Engineer: The target is a GNAT family acetyltransferase from Priestia.

Target sequence: MNIQTFNAVYSIMEAAFPPSERRTREGQLKLLNHEQYSIKTKENENGDIVAFLASWQFPSFSFIEHIAVSSSCRGQGLGKLLIHDHLQSTNKPTILEVEPCCDDTTERRIRFYENLGFHKNDFPYMQPPLQKGEDFIPLDIMSTPSLLNDSEFSTIKEQLFREVYKLQ

Starting minibinder: SREEAYLLLSPEDLREIVDNYVELRRAYRRGELRGLDEEGVRRRIRETRERVEREAGIDMRGSLLAWAEASFARALLSADRRRN

The predicted pose of the binder on its target:
Amino acid sequence: MNIQTFNAVYSIMEAAFPPSERRTREGQLKLLNHEQYSIKTKENENGDIVAFLASWQFPSFSFIEHIAVSSSCRGQGLGKLLIHDHLQSTNKPTILEVEPCCDDTTERRIRFYENLGFHKNDFPYMQPPLQKGEDFIPLDIMSTPSLLNDSEFSTIKEQLFREVYKLQ
Amino acid sequence: SREEAYLLLSPEDLREIVDNYVELRRAYRRGELRGLDEEGVRRRIRETRERVEREAGIDMRGSLLAWAEASFARALLSADRRRN
């Protein structure tokens, strides 16, 4: 990924996620060298980056860490395309974190993922902060193609905490 | 540390903390917490914790729970600002 593309992606990320849910620019840039991490993008007709999906490929599952669409291009199905392309690129279960259902917007987001084959698990979970000094955030774990059992959830959480969030 | 505090929570304690956050977030989105700042939200969370401790006979006081209360108040207000 060249620096112009990275700057465009990071700008979208800053607009879409609070500090606890994203890294510093430098931390995010270093991550591009990690062999398990990748970012896929979508462009508008002018070649501008307007959406991205950031993911991890682990031996037993994939993890969608960030997905965002620029406010200028929402409602055009770009999020669905990014997720669909990701699911087609792997034969492993896919995991994501979503805001808990608390209003119409969060409910629609959960339904959006359900229509793509994800299931909302009923395990209590808090996302560790990606920047020092920020807060843990209660989120729900969604998984495809099926719900997780207790053992699968524990294993996935342990790997996310160790590899993604750098907890000991 | 905060990582140590999180890892020491029992599944039951974690469930209660997360459920209280979700309930408060729903109340906030419905306008039921209008006018509360971070301190007001922390007070509401603390009142719920004290009820659970009394009813269950569990002492959840201390730095672990104070940290959780502060973190949840900030997380709730941060999630409200997240528009995209």
């Amino acid at each position: 990924m060249n620096i112009q593309t990275f700057n465009a992606v990071y700008s979208i990320m800053e607009a879409a996620f609070p500090p606890s849910e994203r890294r510093t620019r430098e931390g995010q840039l270093k991550l591009l060298n990690h062999e398990q991490y990748s970012i896929k993008t979508k462009e508008n007709e002018n070649g501008d980056i307007v959406a991205f999906l950031a993911s991890w490929q682990f031996p037993s599952f994939s993890f969608i860490e960030h997905i965002a669409v620029s406010s200028s291009c929402r409602g055009q199905g770009l999020g669905k395309l990014l997720i669909h392309d990701h699911l087609q690129s792997t034969n492993k279960p896919t995991i994501l974190e979503v805001e808990p259902c608390c209003d119409d917007t969060t409910e629609r987001r959960i339904r959006f993922y359900e229509n793509l084959g994800f299931h909302k698990n009923d395990f209590p979970y808090m996302q560790p902060p990606l920047q020092k000094g920020e807060d843990f955030i209660p989120l729900d774990i969604m998984s495809t193609p099926s719900l997780l059992n207790d053992s699968e959830f524990s294993t996935i959480k342990e790997q996310l905490f160790r590899e993604v969030y750098k907890l000991q | 540390s905060r990582e140590e505090a999180y890892l020491l929570l029992s599944p039951e304690d974690l469930r209660e903390i997360v459920d209280n956050y979700v309930e408060l977030r729903r109340a906030y989105r419905r306008g039921e917490l209008r006018g509360l700042d971070e301190e007001g939200v922390r007070r509401r969370i603390r009142e719920t914790r004290e009820r659970v401790e009394r009813e269950a006979g569990i002492d959840m006081r201390g730095s672990l729970l104070a940290w959780a209360e502060a973190s949840f108040a900030r997380a709730l207000l941060s999630a409200d600002r997240r528009r995209n």

Analyst: All structures and binding effects here are computed estimates, untested by experiment.

Engineer: The first trial makes the binder replacements E3L, Y21H and R25H. What happens?

Analyst: Predicted binding is weaker than for the starting design, our reference. Originally, binder Glu3 lies against target Leu167, Tyr21 against target Pro138, and Arg25 forms a salt bridge with target Glu99. Mostly uncharged histidine would probably lose that pairing, but the variant has no reliable pose to confirm it.

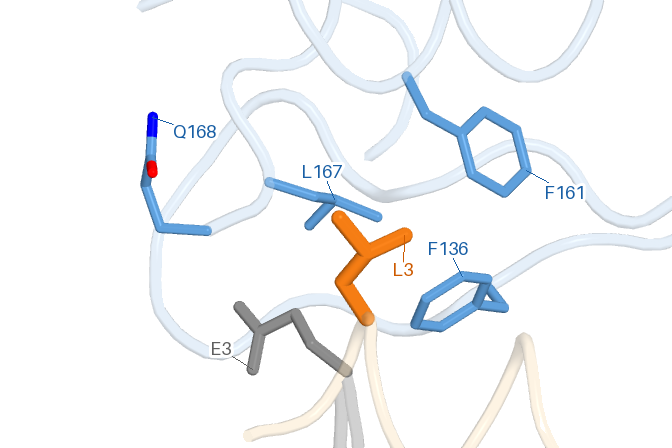
E3L near target Phe136, Phe161, Leu167 and Gln168, with the old side chain gray, the new one orange and target residues blue. Here and below, any dashes link polar atoms that lie close in one sampled model; the description keeps to bonds found in a majority of the models.

Engineer: What about A56E with S71V?

Analyst: Predicted binding is essentially unchanged. Binder position 56, in helix 3, has no lasting target contact either way. In helix 4, Val71 rests against target Asp135 just as serine does. The reference stays.

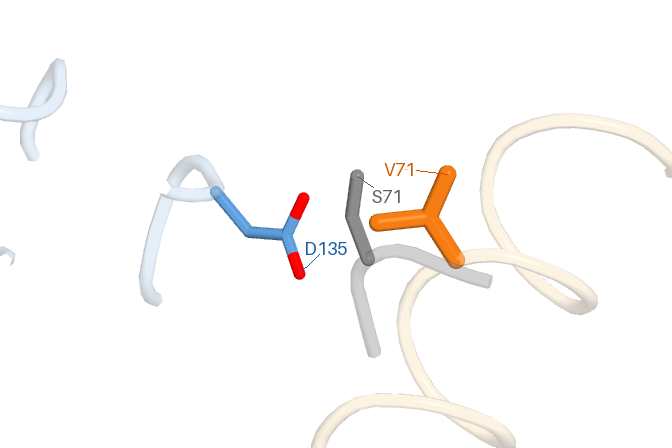
S71V beside target Asp135.

Engineer: And Y21W with F72I?

Analyst: Again, predicted binding holds level. Trp21 in helix 2 preserves the ring contact with target Pro138. Ile72 gives up phenylalanine's contacts with target Met126 and Pro138, so those may be dispensable or compensated. Neither replacement is kept.

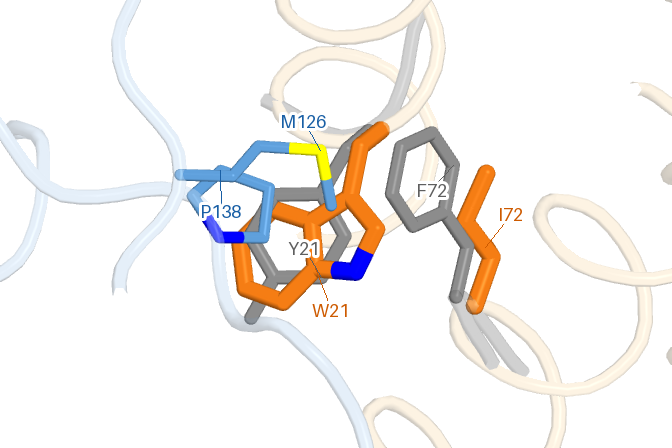
Y21W and F72I with target Met126 and Pro138.

Engineer: How do Y21F and A75M fare?

Analyst: They leave predicted binding about the same, and are not adopted. Phe21 meets target Pro138 and also Met126, suggesting that tyrosine's hydroxyl is optional. Ala75 only grazes target Asp135 and Ile137, and the longer methionine finds no stable contact.

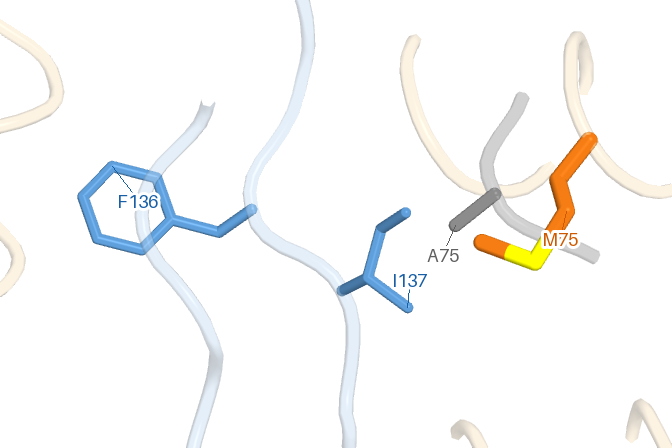
A75M near target Phe136 and Ile137.

Engineer: What follows from Y6L, L9W and R29K?

Analyst: Weaker predicted binding, with the binder's placement uncertain. In the reference, helix 1's Tyr6 nestles against target Met126, Phe136 and Phe161 and hydrogen-bonds to the Met126 backbone. Leucine has neither its ring nor its hydroxyl. That is a plausible cost, but tryptophan also enlarges a loop residue skimming target Met126, and lysine alters the partner of target Asp103.

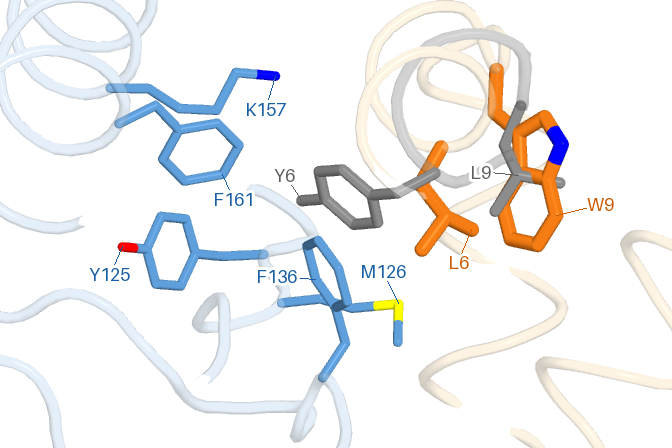
Y6L and L9W among target Tyr125, Met126, Phe136, Lys157 and Phe161.

Engineer: Next, E3D, R26F and N84D?

Analyst: This combination is predicted to bind more weakly and cannot be placed with confidence. Binder Arg26 normally hydrogen-bonds to the backbone of target Cys101, which a phenylalanine side chain cannot do. Asp3 shortens the side chain facing target Leu167, while Asp84 adds charge where asparagine meets target Ala16 and Arg74. Their effects cannot be separated.

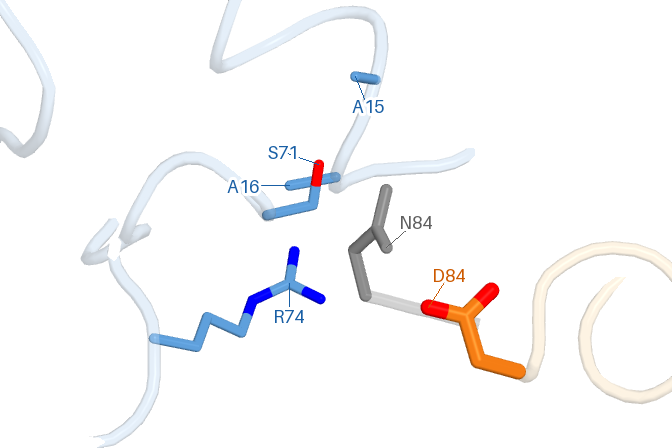
N84D, laid onto the earlier design's pose, near target Ala16 and Arg74.

Engineer: What do W67I and R82V do?

Analyst: Predicted binding scarcely differs, so the reference stands. Ile67 loses tryptophan's contact with target Phe136. In the binder's tail, Val82 loses arginine's salt bridge to target Glu21 and only brushes target Pro18 and its neighbors. Neither interaction appears essential.

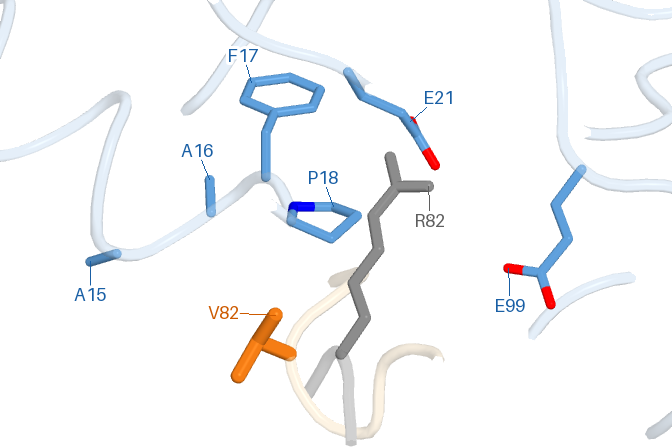
R82V near target Ala15, Ala16, Phe17, Pro18 and Glu21.

Engineer: And R15Y plus S71G?

Analyst: Predicted binding is far weaker, and no dependable pose emerges. Arg15 in helix 2 ordinarily pairs with the charge of target Asp122, hydrogen-bonds to its backbone and lies along target Pro124. Tyrosine cannot supply the charge. Gly71 may also loosen helix 4 near target Asp135.

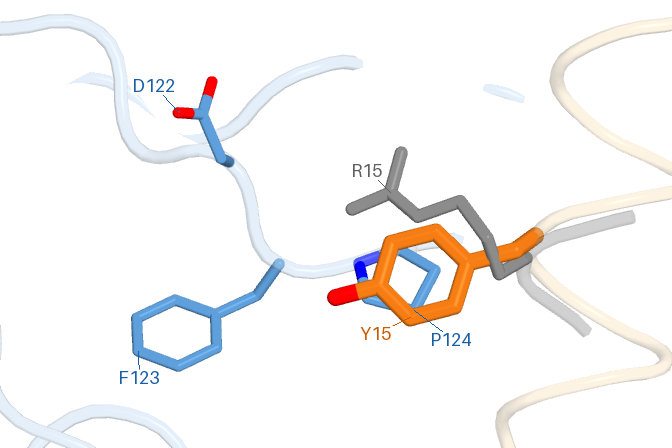
R15Y beside target Asp122, Phe123 and Pro124.

Engineer: How about V22F, R25W and R83Q?

Analyst: These make predicted binding much weaker, leaving the arrangement unresolved. Binder Val22 normally sits against target Pro100, with Arg25 beside target Glu99 and Cys102. Large rings could crowd that loop, and tryptophan forfeits the salt bridge. The tail's Arg83 has only a glancing contact with target Arg74 to lose.

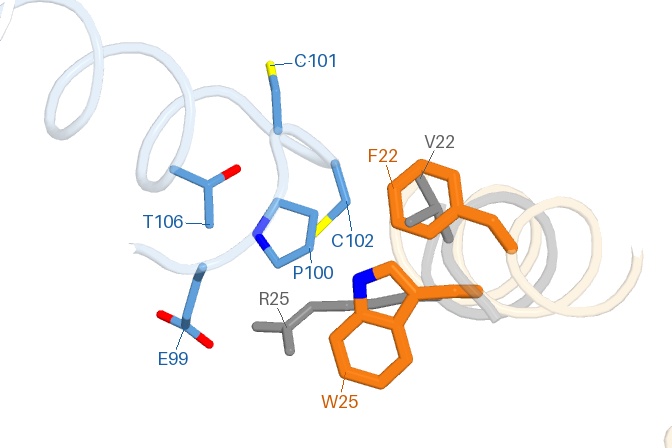
R25W and V22F, laid onto the earlier design's pose, near target Glu99, Pro100 and Cys102.

Engineer: What comes of R15F, R26W and N84W?

Analyst: Far weaker predicted binding, without a trustworthy pose. Aromatics displace the binder's hydrogen-bonding partners for target Asp122, Cys101 and Arg74. Those polar sites probably suit bulky rings poorly, though no single replacement can be blamed.

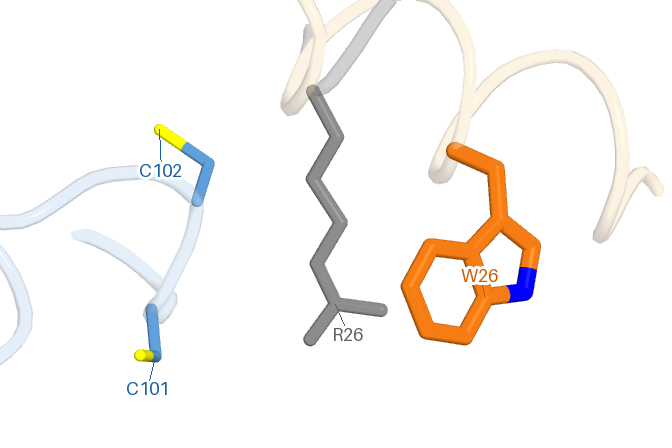
R26W, laid onto the earlier design's pose, beside target Cys101 and Cys102.

Engineer: What about Y6T with W67Y?

Analyst: Binding is predicted to be weaker, and the pose is doubtful. Both original binder rings contact target Phe136. Threonine is probably too short to reproduce Tyr6's packing and backbone hydrogen bond. Since position 67 tolerates isoleucine in an earlier combination, position 6 is the likelier cause.

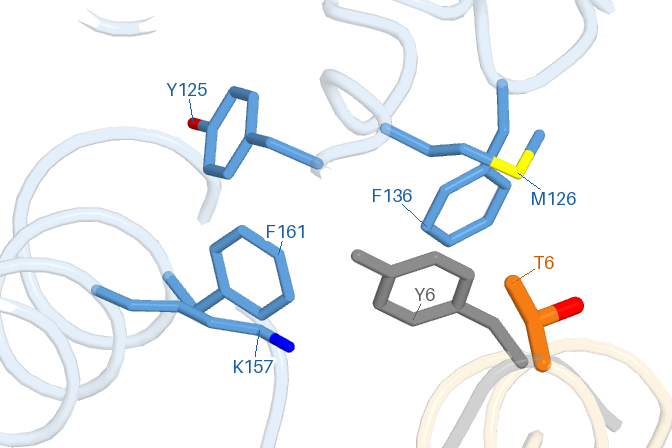
Y6T among target Tyr125, Met126, Phe136 and Phe161.

Engineer: And E3G, L8A and N20A?

Analyst: Predicted binding is stronger, and this becomes the reference. Gly3 only skims target Leu167, which binder Leu7 now contacts. Positions 8 and 20 have no persistent target contact before or after. Alanine might stabilize the binder's helices, but the contacts do not clearly explain the gain.

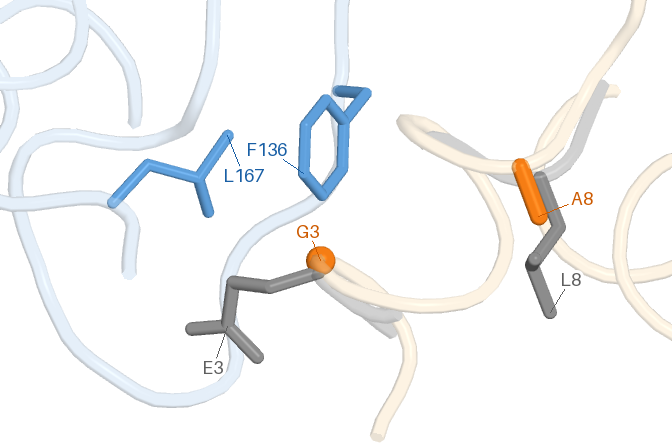
E3G and L8A with target Phe136 and Leu167.

Engineer: How does that reference respond to R15S and R26T?

Analyst: With weaker predicted binding, so both are dropped. Ser15 still touches target Pro124 but loses the salt bridge and backbone hydrogen bond to target Asp122. Thr26 loses the bond to target Cys101 and hardly reaches Cys102. Small polar side chains seem unable to match arginine's reach and bonding.

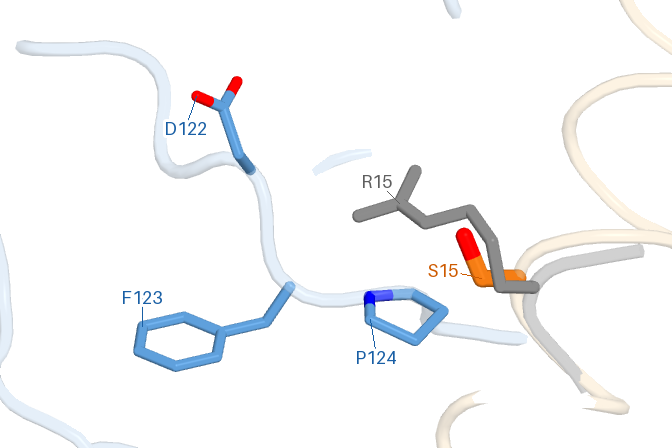
R15S beside target Asp122, Phe123 and Pro124.

Engineer: What happens with L7R, L14E and E32R?

Analyst: Predicted binding becomes much weaker, with no credible placement. Binder Leu7 normally covers target Phe161 and Leu167, and Leu14 covers target Pro124 and Met126. Burying charges against these nonpolar surfaces is probably costly. Loop position 32 has no regular target contact in the reference.

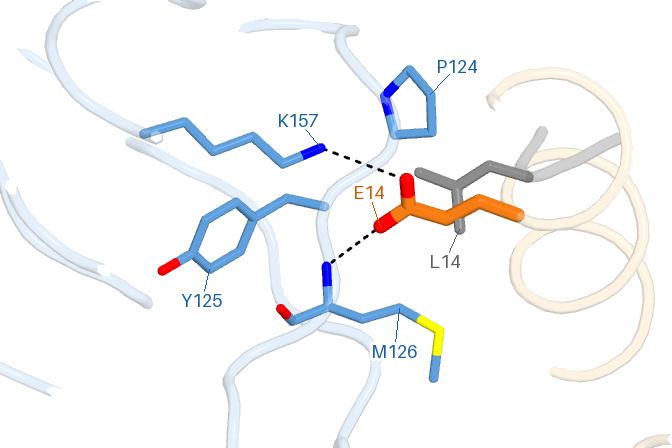
L14E near target Pro124, Tyr125, Met126 and Lys157.

Engineer: And A68F with S71V?

Analyst: The pair gives stronger predicted binding and is carried forward. Binder position 68 stays clear of the target, while Val71 lightly touches target Phe136 and Pro138 as well as serine's neighbor, Asp135. Binder Val18 and Trp67 gain contact with target Met126, perhaps through repacking. S71V also appears in an earlier neutral pair, so valine cannot simply take the credit.

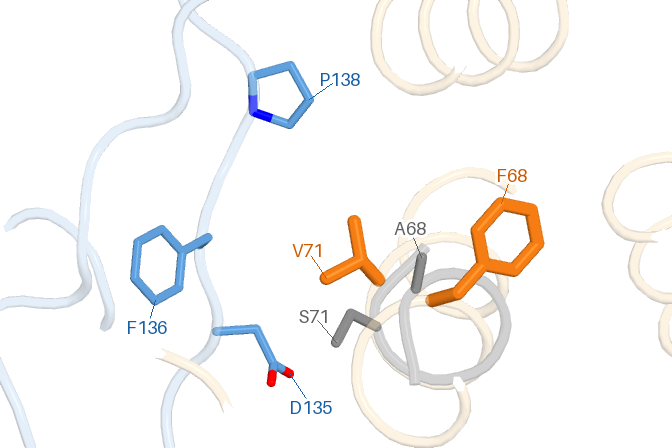
S71V and A68F with target Asp135, Phe136 and Pro138.

Engineer: What about G3E and R25K?

Analyst: Predicted binding is stronger, making this the new reference. The restored Glu3 lies against target Phe136 and Leu167, which glycine only skims, so glycine is apparently unnecessary. Lys25 retains the salt bridge to target Glu99 and adds contact with target Cys102, as does binder Arg29. Either replacement could contribute.

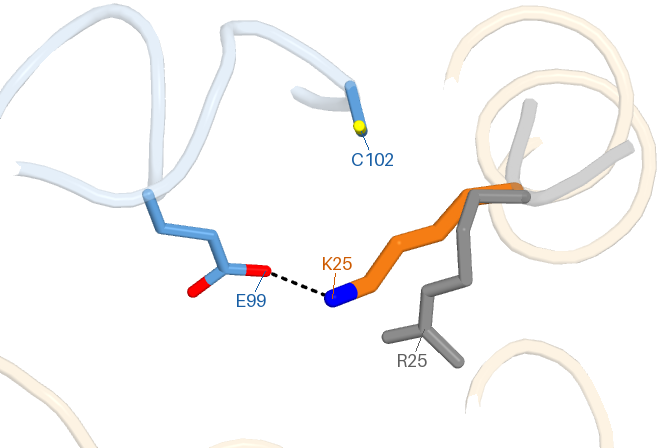
R25K beside target Glu99 and Cys102.

Engineer: How do R2A, L7Y and F68V fare?

Analyst: They yield stronger predicted binding and are kept. Ala2 trades arginine's salt bridge with target Asp135 for contact with target Phe136. Tyr7 touches target Phe161 more lightly than leucine does, and Val68, like phenylalanine, stays off the target. Binder Val71 now settles against target Met126 and Pro138. Better nonpolar fit may help, but no replacement is isolated.

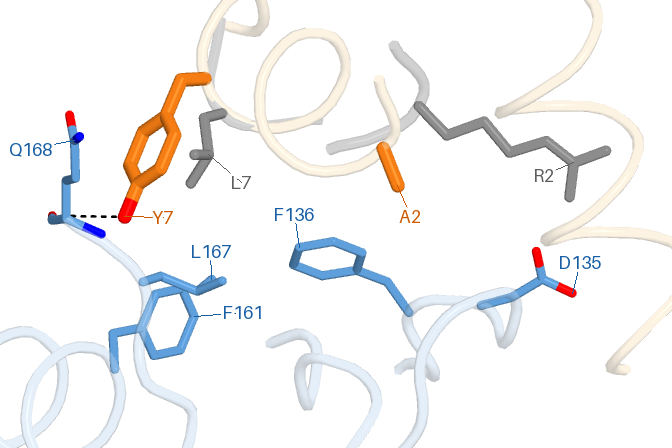
L7Y and R2A near target Asp135, Phe136, Phe161 and Leu167.

Engineer: Which design is best overall?

Analyst: That last one, with far stronger predicted binding than the start and a confidently modeled interface. It carries R2A, L7Y, L8A, N20A, R25K, A68V and S71V.

Final sequence: SAEEAYYALSPEDLREIVDAYVELKRAYRRGELRGLDEEGVRRRIRETRERVEREAGIDMRGSLLAWVEAVFARALLSADRRRN

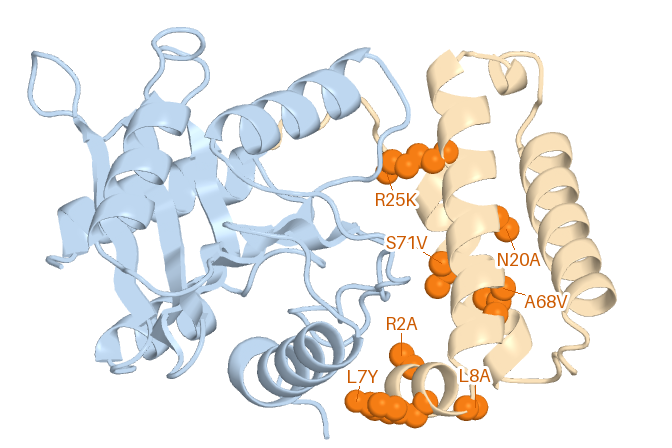
The whole final complex, with the target pale blue, the binder pale orange and side chains that differ from the start as orange spheres.

Engineer: What does this target want from a binder?

Analyst: The predictions favor nonpolar cover over target Pro124, Met126, Phe136, Pro138 and Phe161. Binder Tyr6 contributes a ring and Leu14, Val18 and Val71 aliphatic side chains, with Ala2 and Trp67 alongside. Position 21 accepts several aromatics, and compact Val22 fits against target Pro100.

Around that patch, they favor long, positively charged binder side chains: Arg15 for target Asp122, Lys25 for Glu99, Arg26 for the Cys101 backbone and Arg29 for Glu99 and Asp103.

They argue against shrinking binder position 6, putting charges at 7 and 14, placing bulky rings at 15, 22, 25 or 26, and shortening Arg15 and Arg26. Because the replacements come in groups, each individual preference remains an inference.